User: The target is the Glycosyl hydrolase family 32 C-terminal domain-containing protein from Bacillaceae.
Target sequence: MTMDAGSEEIENSLGQYELELDFKSTDADTFGLELFESETEGLVLEFDRKAQTVCLNREKFAAAFGGEFGFVRSSSLKIDDTVKVQVFADRSIAEIFINDGEVVFTARVFPKEESNGIKLFSDGKISFSYKKHELNQGISM
Starting minibinder: HHRSSLELLVRLLEPLARVAVDPGLKAFYASLLRRVQEDPADEAPVYREYVDFKMAQPDATESKRPQ

Predicted starting complex, target first:
Amino acid sequence: MTMDAGSEEIENSLGQYELELDFKSTDADTFGLELFESETEGLVLEFDRKAQTVCLNREKFAAAFGGEFGFVRSSSLKIDDTVKVQVFADRSIAEIFINDGEVVFTARVFPKEESNGIKLFSDGKISFSYKKHELNQGISM
Amino acid sequence: HHRSSLELLVRLLEPLARVAVDPGLKAFYASLLRRVQEDPADEAPVYREYVDFKMAQPDATESKRPQ
């Protein structure tokens, strides 16, 4: 699949899921995804090819929690043409594995009920593929 | 696509146990994984222990940085 510069909601989920996502950024320097996305909220995972970094940004949730601690976590990451992302999300927890665990983020968030979007973004044309696996039947714990 | 809750739990715990750097944390995730693989009926209590642990922890970043 491909997208031009901008953003595109690719999925949404009301429950527990695993998302496997591969980025191939041929014309983009900055790209990524938002989890638990809505008009007012989103957990932002951003890759920067020029800086060779990946950042997890919770600032869209921070207004609700008073903002005293770092809302951005960043790590260096060698970014070639491809980036692999694996997300395990429950309603308030995201475990995010980048390049099979080269970088791992854990985030606790408290999204509103409507904040269920998964959105991609890019400053250039990218190609990508994804597979989402939702929990069957929903009797969770 | 859908997965069973057991499949999701195993797919979650495997990389957690693999990438954890702290020996105690690595042992914790490995123990949870072993319990649910050896006895699938232990799925619900294993997932509950995982969630309780994560909700008690501050958010974290780990990377496979050199030693």
Every structure and binding effect discussed here is a computed estimate, not a measurement, and would need experiments to confirm it. The first edit is p.Ser4Gly, in the binder's loop between its first strand and first helix. What does it do?

Model: Computed binding stays level, so the starting design remains the best design so far. Ser4 makes only slight contact with the target's Leu135 and Asn136, and Gly4 is just as marginal, grazing Leu135 and Ile139. Removing a small side chain that does so little probably costs little.

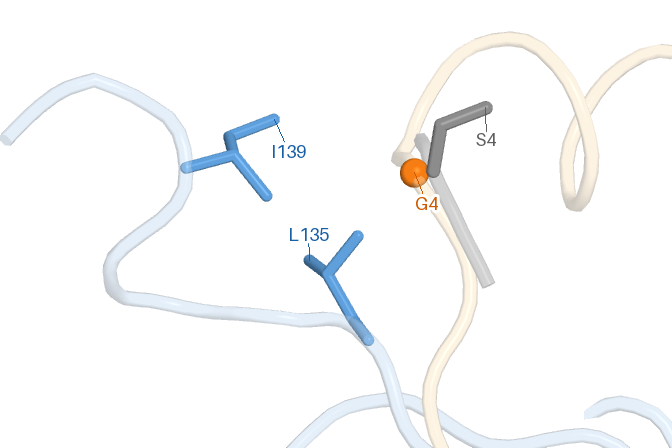
Close-up of p.Ser4Gly, with the old side chain in gray, the new one in orange and the target's Leu135 and Ile139 in blue. These views use one predicted model apiece and draw its polar contacts as dashes; the description keeps to bonds found in a majority of the models.

User: Next is p.Asp59Pro, in the loop that leads into the binder's second strand. How does that variant compare?

Model: It is predicted to improve binding by a large margin, and Pro59 is carried forward. That is surprising from the contacts. Asp59 forms salt bridges with the target's Arg58 and Arg108, and its side chain also hydrogen-bonds to the backbone of Arg108. Pro59 gives all of that up and keeps a backbone-to-backbone hydrogen bond with Arg108. Nearby, the binder's Tyr50 now rests against the target's Glu95, and Met55 against Arg108. These small gains don't clearly account for so large an effect. Proline's stiffer backbone may suit this loop, but that is only an inference.

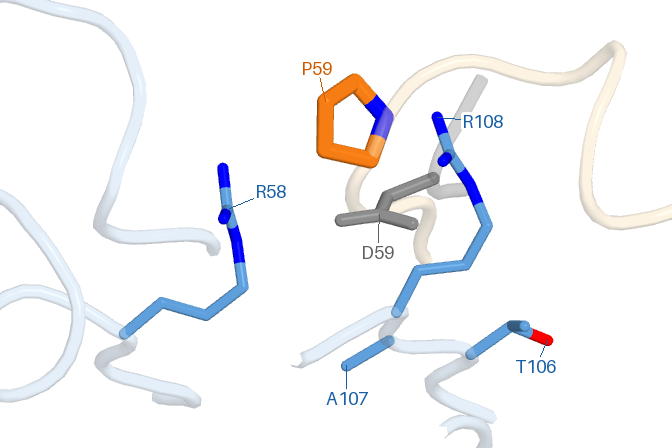
Close-up of p.Asp59Pro with the target's Arg58, Thr106, Ala107 and Arg108.

User: With Pro59 in place, consider its neighbor at the start of the second strand: p.Ala60Ile.

Model: This variant is more likely to bind, by the model. The gain is plain, and Ile60 joins Pro59 in the best design so far. Ala60 touches the target's Arg58 and Ala107, while its backbone hydrogen-bonds to Arg73. Ile60 keeps that hydrogen bond and spreads over Leu56, Arg58, Val72 and Arg73. The binder's Glu62 loses a salt bridge with Arg73, yet the prediction still favors the edit. A likely reason is that a larger greasy side chain covers more of this partly nonpolar patch.

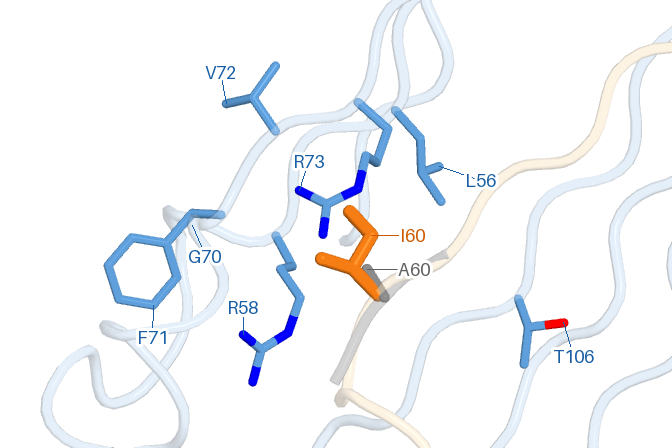
Close-up of p.Ala60Ile with the target's Leu56, Arg58, Gly70, Phe71, Val72, Arg73 and Thr106.

User: What about p.Lys54Gln, in the binder's third helix?

Model: There is no real change in predicted binding, so Lys54 stays. Lys54 pairs its charge with the target's Glu95 and also contacts Thr106. Gln54 swaps the salt bridge for an uncharged hydrogen bond to Glu95 and leans on Ile93 instead of Thr106. The backbone hydrogen bond to Arg108 survives. Gln54 is still polar and still engages Glu95, which may be why the loss of charge costs nothing visible.

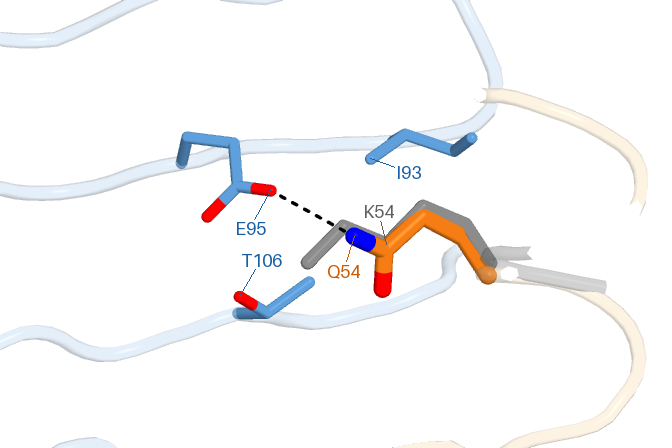
Close-up of p.Lys54Gln with the target's Ile93, Glu95 and Thr106.

User: Moving to the binder's first strand, what happens with p.Arg3Met?

Model: The model scarcely separates this variant from the best design so far, and Arg3 is kept. Arg3 has a salt bridge with the target's Glu18 and a hydrogen bond to His133. Met3 loses both but still lies against His133. What persists is the pair of backbone-to-backbone hydrogen bonds with the target's Glu134 and Asn136. Those may matter more here than the side chain does.

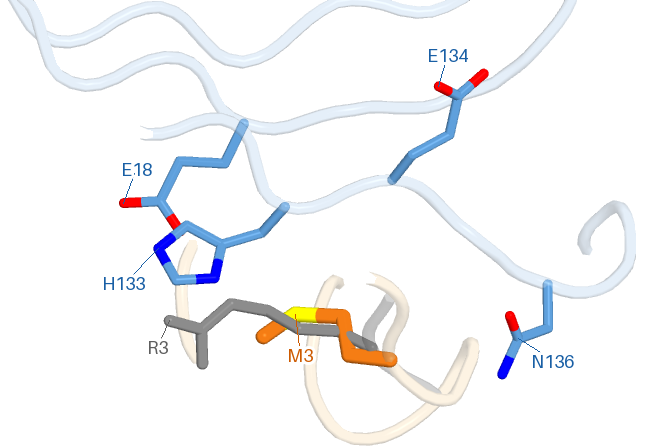
Close-up of p.Arg3Met with the target's Glu18, His133, Glu134 and Asn136.

User: Back to the loop at position 4, this time with p.Ser4Asn.

Model: Computed binding is again unchanged, and Ser4 stays. Serine grazes the target's Leu135; asparagine grazes Leu135 and Asn136. Neither forms a firm contact. Together with the glycine variant, this suggests that position 4 sits at the margin of the interface, where side-chain size and polarity have little influence.

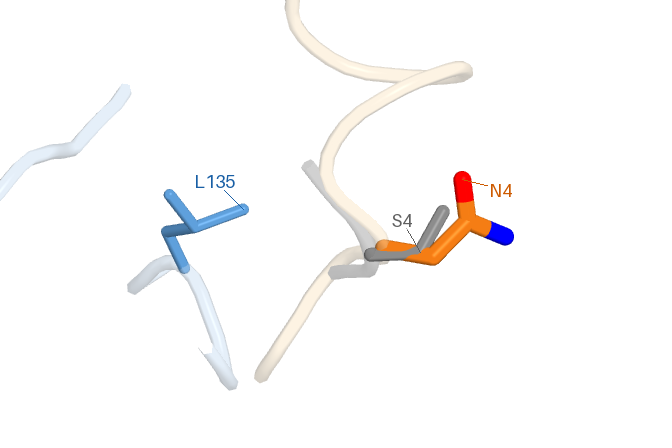
Close-up of p.Ser4Asn with the target's Leu135.

User: Now p.Leu16Ile, in the first helix. The two side chains are the same size but branch differently.

Model: This one is a poorer predicted binder, by a plain margin, so Leu16 is retained. Leu16 sits against the target's Phe97, and so does Ile16. The listed contacts are identical and don't explain the drop. The different branching may fit less well against the ring, but nothing in the contacts confirms it.

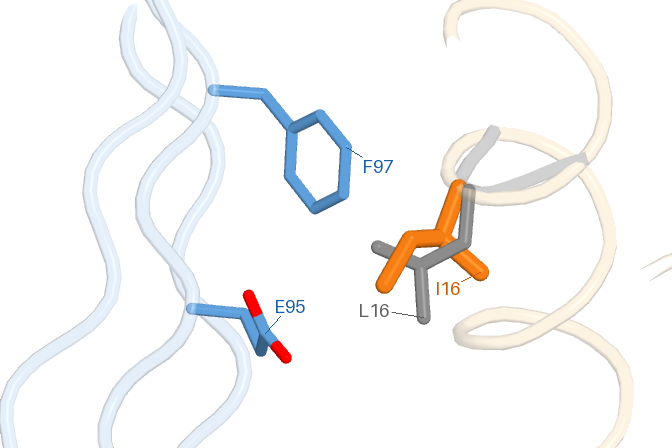
Close-up of p.Leu16Ile with the target's Glu95 and Phe97.

User: Also in the first helix, p.Arg11Pro. What is its effect?

Model: It is expected to be a much weaker binder, and Arg11 stays. Arg11 forms salt bridges with the target's Glu18 and Glu20 and lies along Phe88. Pro11 keeps only the Phe88 contact. The damage extends to the binder's first strand: His1 loses its backbone hydrogen bond with Glu134, and Arg3 its salt bridge with Glu18. Proline both removes the positive charge and fits poorly inside a helix, and this variant can't tell the two effects apart.

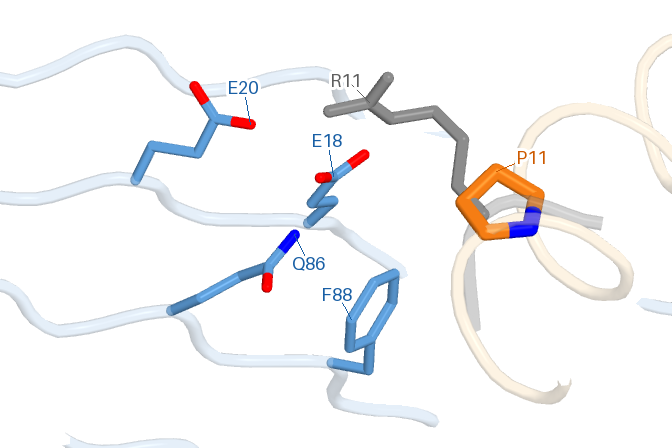
Close-up of p.Arg11Pro with the target's Glu18, Glu20, Gln86 and Phe88.

User: Position 3 again, now with an aromatic residue: p.Arg3Tyr.

Model: Predicted binding holds steady, with Arg3 still in the best design so far. Tyr3 gives up the salt bridge with the target's Glu18 but keeps both the hydrogen bond and the packing at His133. The backbone pairing with Glu134 and Asn136 is intact too. As with methionine, losing the charge pair at this position brings no visible penalty.

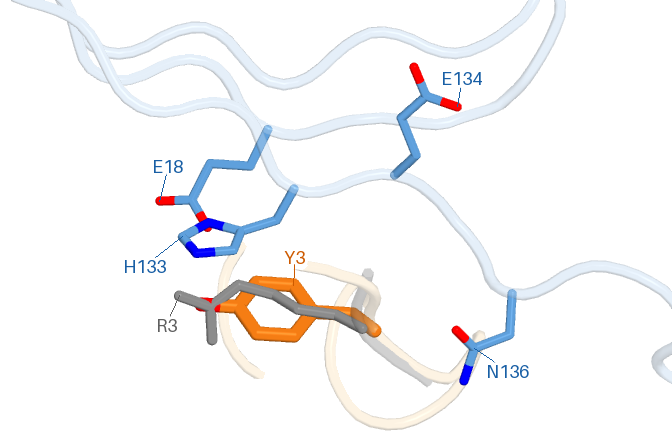
Close-up of p.Arg3Tyr with the target's Glu18, His133, Glu134 and Asn136.

User: And p.Ser5Ile, at the start of the first helix?

Model: This edit is predicted to impair binding, plainly though not drastically, so Ser5 remains. On paper it gains contact: Ser5 has only a faint touch on the target's Leu135, while Ile5 presses firmly against it. Elsewhere the changes are mixed. The binder's Leu8 reaches Phe88, but Val19 lets go of Phe97. The contacts therefore don't explain the result. It is a useful reminder that an added greasy contact is not always a predicted gain.

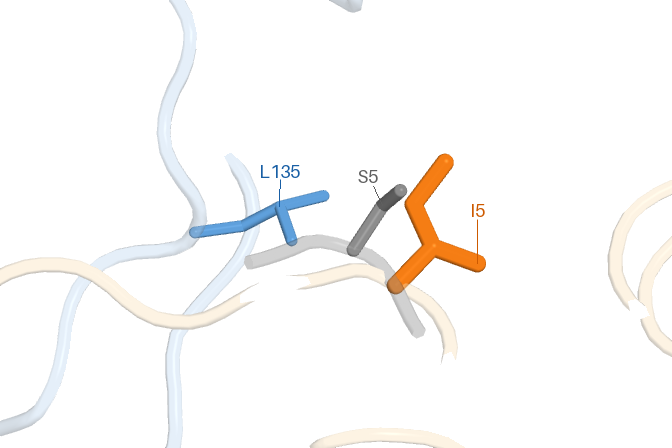
Close-up of p.Ser5Ile with the target's Leu135.

User: Try a small polar residue at position 3, p.Arg3Ser.

Model: By the model, this variant is neither more nor less likely to bind, and Arg3 is kept. Ser3 loses every side-chain contact that Arg3 makes, both the salt bridge with the target's Glu18 and the contacts with His133. Only the backbone hydrogen bonds with Glu134 and Asn136 are left. Across methionine, tyrosine and serine, those bonds are the constant feature, which fits the idea that the backbone does most of the work here.

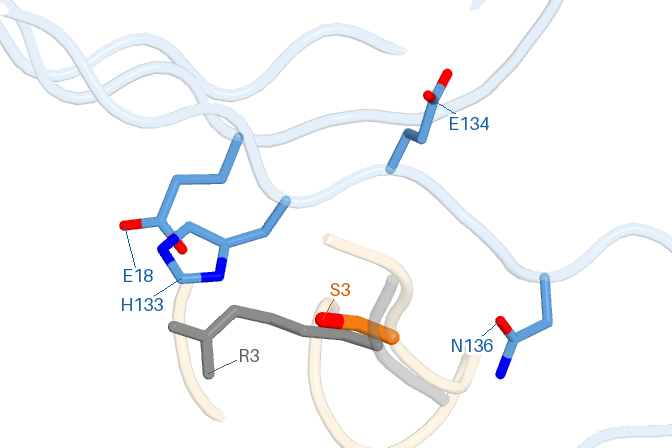
Close-up of p.Arg3Ser with the target's Glu18, His133, Glu134 and Asn136.

User: Next comes a charge reversal in the second strand, p.Lys64Glu.

Model: Computed binding goes down, by a plain margin, and Lys64 stays. The side chain of Lys64 hydrogen-bonds to the target's Ser76, both to its side chain and to its backbone. Glu64 still bonds to the backbone of Ser76 and adds a hydrogen bond to Ser75. The binder's Glu62 even regains a salt bridge with Arg73. The contact list alone wouldn't predict a loss. One possible reason is that a negative charge is unwelcome near the target's own Glu102.

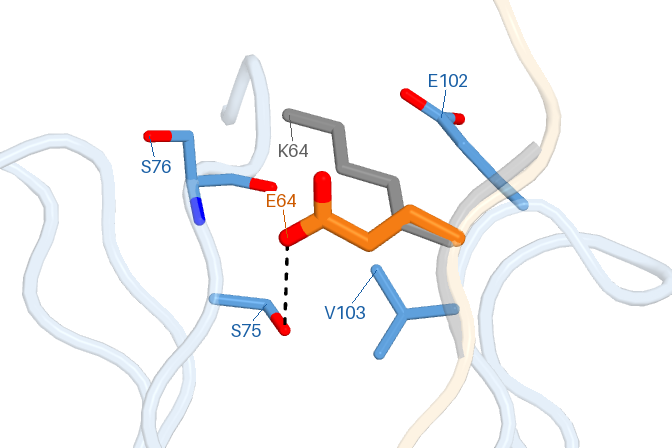
Close-up of p.Lys64Glu with the target's Ser75, Ser76, Glu102 and Val103.

User: In the first strand, what does p.His2Thr do?

Model: It makes no clear difference to predicted binding, so His2 is unchanged. His2 lies against the target's Glu134 and Asn136. Thr2 drops the Glu134 contact but stays on Asn136 and adds a hydrogen bond to it. The loss and the gain may roughly cancel out.

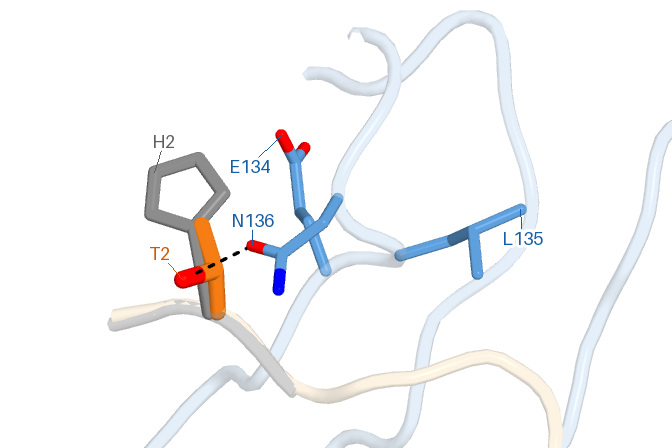
Close-up of p.His2Thr with the target's Glu134, Leu135 and Asn136.

User: Position 5 once more, with a long charged side chain: p.Ser5Arg.

Model: Its predicted binding matches that of the best design so far, which keeps Ser5. Arg5 hydrogen-bonds to the target's Gln16 and lies against Leu135, where Ser5 does almost nothing. Even so, the added contacts bring no computed benefit. Unlike isoleucine, arginine is tolerated here, perhaps because it is polar.

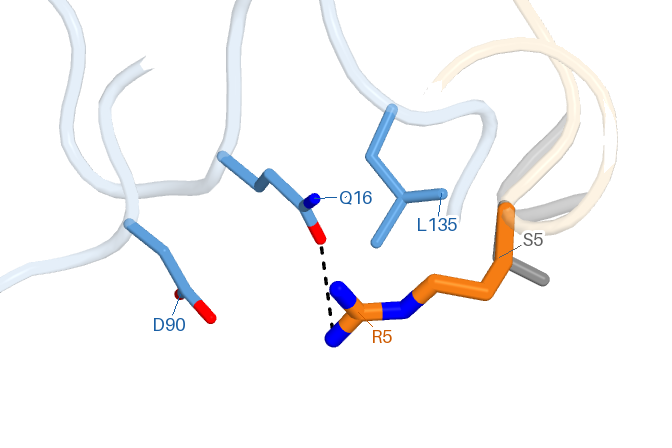
Close-up of p.Ser5Arg with the target's Gln16, Asp90 and Leu135.

User: Position 16 returns with an aromatic residue, p.Leu16Phe.

Model: The prediction shows no gain and no loss, and Leu16 stays. Phe16 keeps the contact with the target's Phe97 and extends to Glu95 and Val104. The wider reach doesn't register as stronger predicted binding. Position 16 appears to accept a large ring facing Phe97, while isoleucine does worse for reasons the contacts leave open.

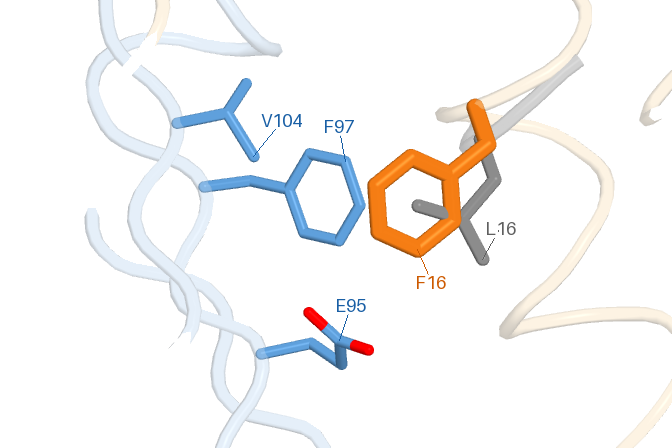
Close-up of p.Leu16Phe with the target's Glu95, Phe97 and Val104.

User: One turn earlier in the same helix is p.Leu12Phe. Same swap, different spot.

Model: Here the variant is far less likely to bind, by the model, and Leu12 is kept. Leu12 touches the target's Phe88 and Glu95; Phe12 holds on to Phe88 alone. The bulkier ring may be too large for the space at this position, though losing one contact hardly explains so big a drop.

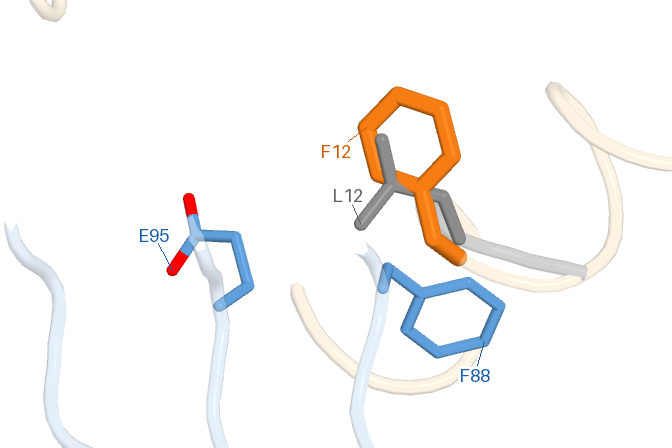
Close-up of p.Leu12Phe with the target's Phe88 and Glu95.

User: Ile60 is now part of the best design so far. What about trimming it with p.Ile60Val?

Model: That makes a poorer predicted binder, by a plain margin, so Ile60 stays. Val60 keeps the backbone hydrogen bond to the target's Arg73 and still touches Arg58 and Arg73, but it no longer reaches Leu56 or Val72. The neighboring Pro59 also loses its contact with Arg108. This agrees with the earlier alanine-to-isoleucine result: the position seems to reward a side chain large enough to cover the patch.

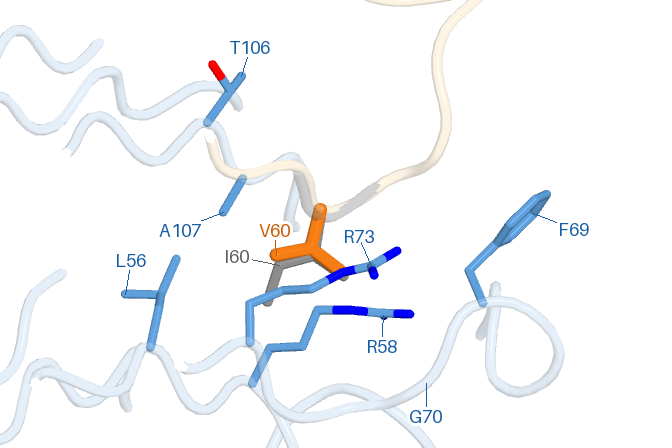
Close-up of p.Ile60Val with the target's Leu56, Arg58, Phe69, Gly70, Arg73, Thr106 and Ala107.

User: Then there is p.Pro15Lys, in the first helix, beside Leu16.

Model: This edit is predicted to improve binding, by a plain margin, and Lys15 is carried forward. Pro15 only rests against the target's Phe97. Lys15 keeps that contact, forms a salt bridge with Asp100 and hydrogen-bonds to Gln86. The binder's Arg65 also gains a side-chain hydrogen bond to the backbone of Asp100. A positive charge facing an acidic residue is the likeliest reason for the gain.

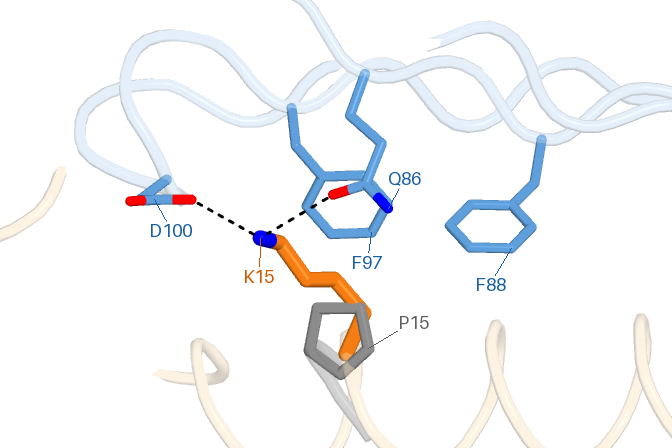
Close-up of p.Pro15Lys with the target's Gln86, Phe88, Phe97 and Asp100.

User: Which design is the best overall, and how does it differ from the start?

Model: It is the one carrying p.Asp59Pro, p.Ala60Ile and p.Pro15Lys together. It is expected to be a much stronger binder than the starting design, and its interface is predicted with confidence.
Best design: HHRSSLELLVRLLEKLARVAVDPGLKAFYASLLRRVQEDPADEAPVYREYVDFKMAQPPITESKRPQ

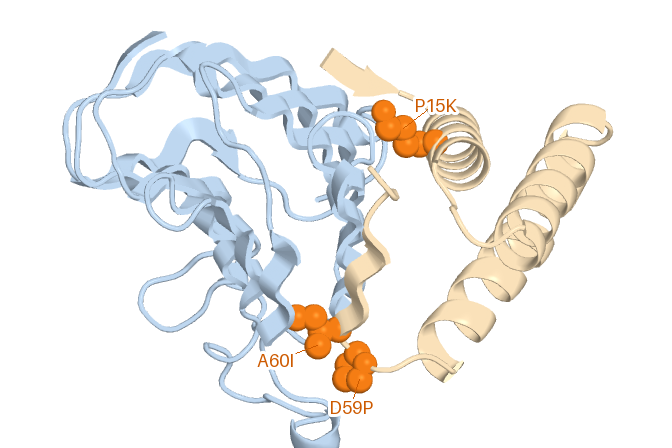
The whole final complex, with the target in pale blue, the binder in pale orange and the side chains that differ from the start as orange spheres.

User: So what does this target want from a binder?

Model: The predictions favor four things.

First, edge-strand pairing. The binder's His1 and Arg3 join the target's Glu134 and Asn136 through backbone hydrogen bonds, and position 3 tolerates very different side chains while its own bonds remain. Thr61 and Ser63 pair in the same way with Thr106 and Val104.

Second, a first helix that is greasy on one side and positive beside it. Leu12 and Leu16 meet Phe88 and Phe97. Position 12 favors leucine over phenylalanine, while position 16 accepts either but not isoleucine. Lys15 answers Asp100, and Arg11 answers Glu18. Avoid proline at 11, though whether the lost charge or the disturbed helix does the harm is unresolved.

Third, a proline at 59 followed by a large aliphatic residue at 60. Isoleucine outranks both alanine and valine there, in keeping with its reach over Leu56 and Val72. The benefit of Pro59 is large but poorly explained by its contacts.

Fourth, polar groups facing the target's acidic residues from the third helix. Tyr47 meets Asp90, while Tyr50 and Lys54 meet Glu95. Glutamine serves as well as lysine at 54; the two tyrosines were never varied, so their importance is only inferred.

As for what else to avoid, glutamate at 64 is predicted to hurt, and so is isoleucine at 5, where serine and arginine do equally well. Position 4 hardly matters with serine, glycine or asparagine. The broader lesson is that counting contacts is not enough: several variants add contacts without any predicted gain, and the largest improvement comes from an edit that gives up two salt bridges.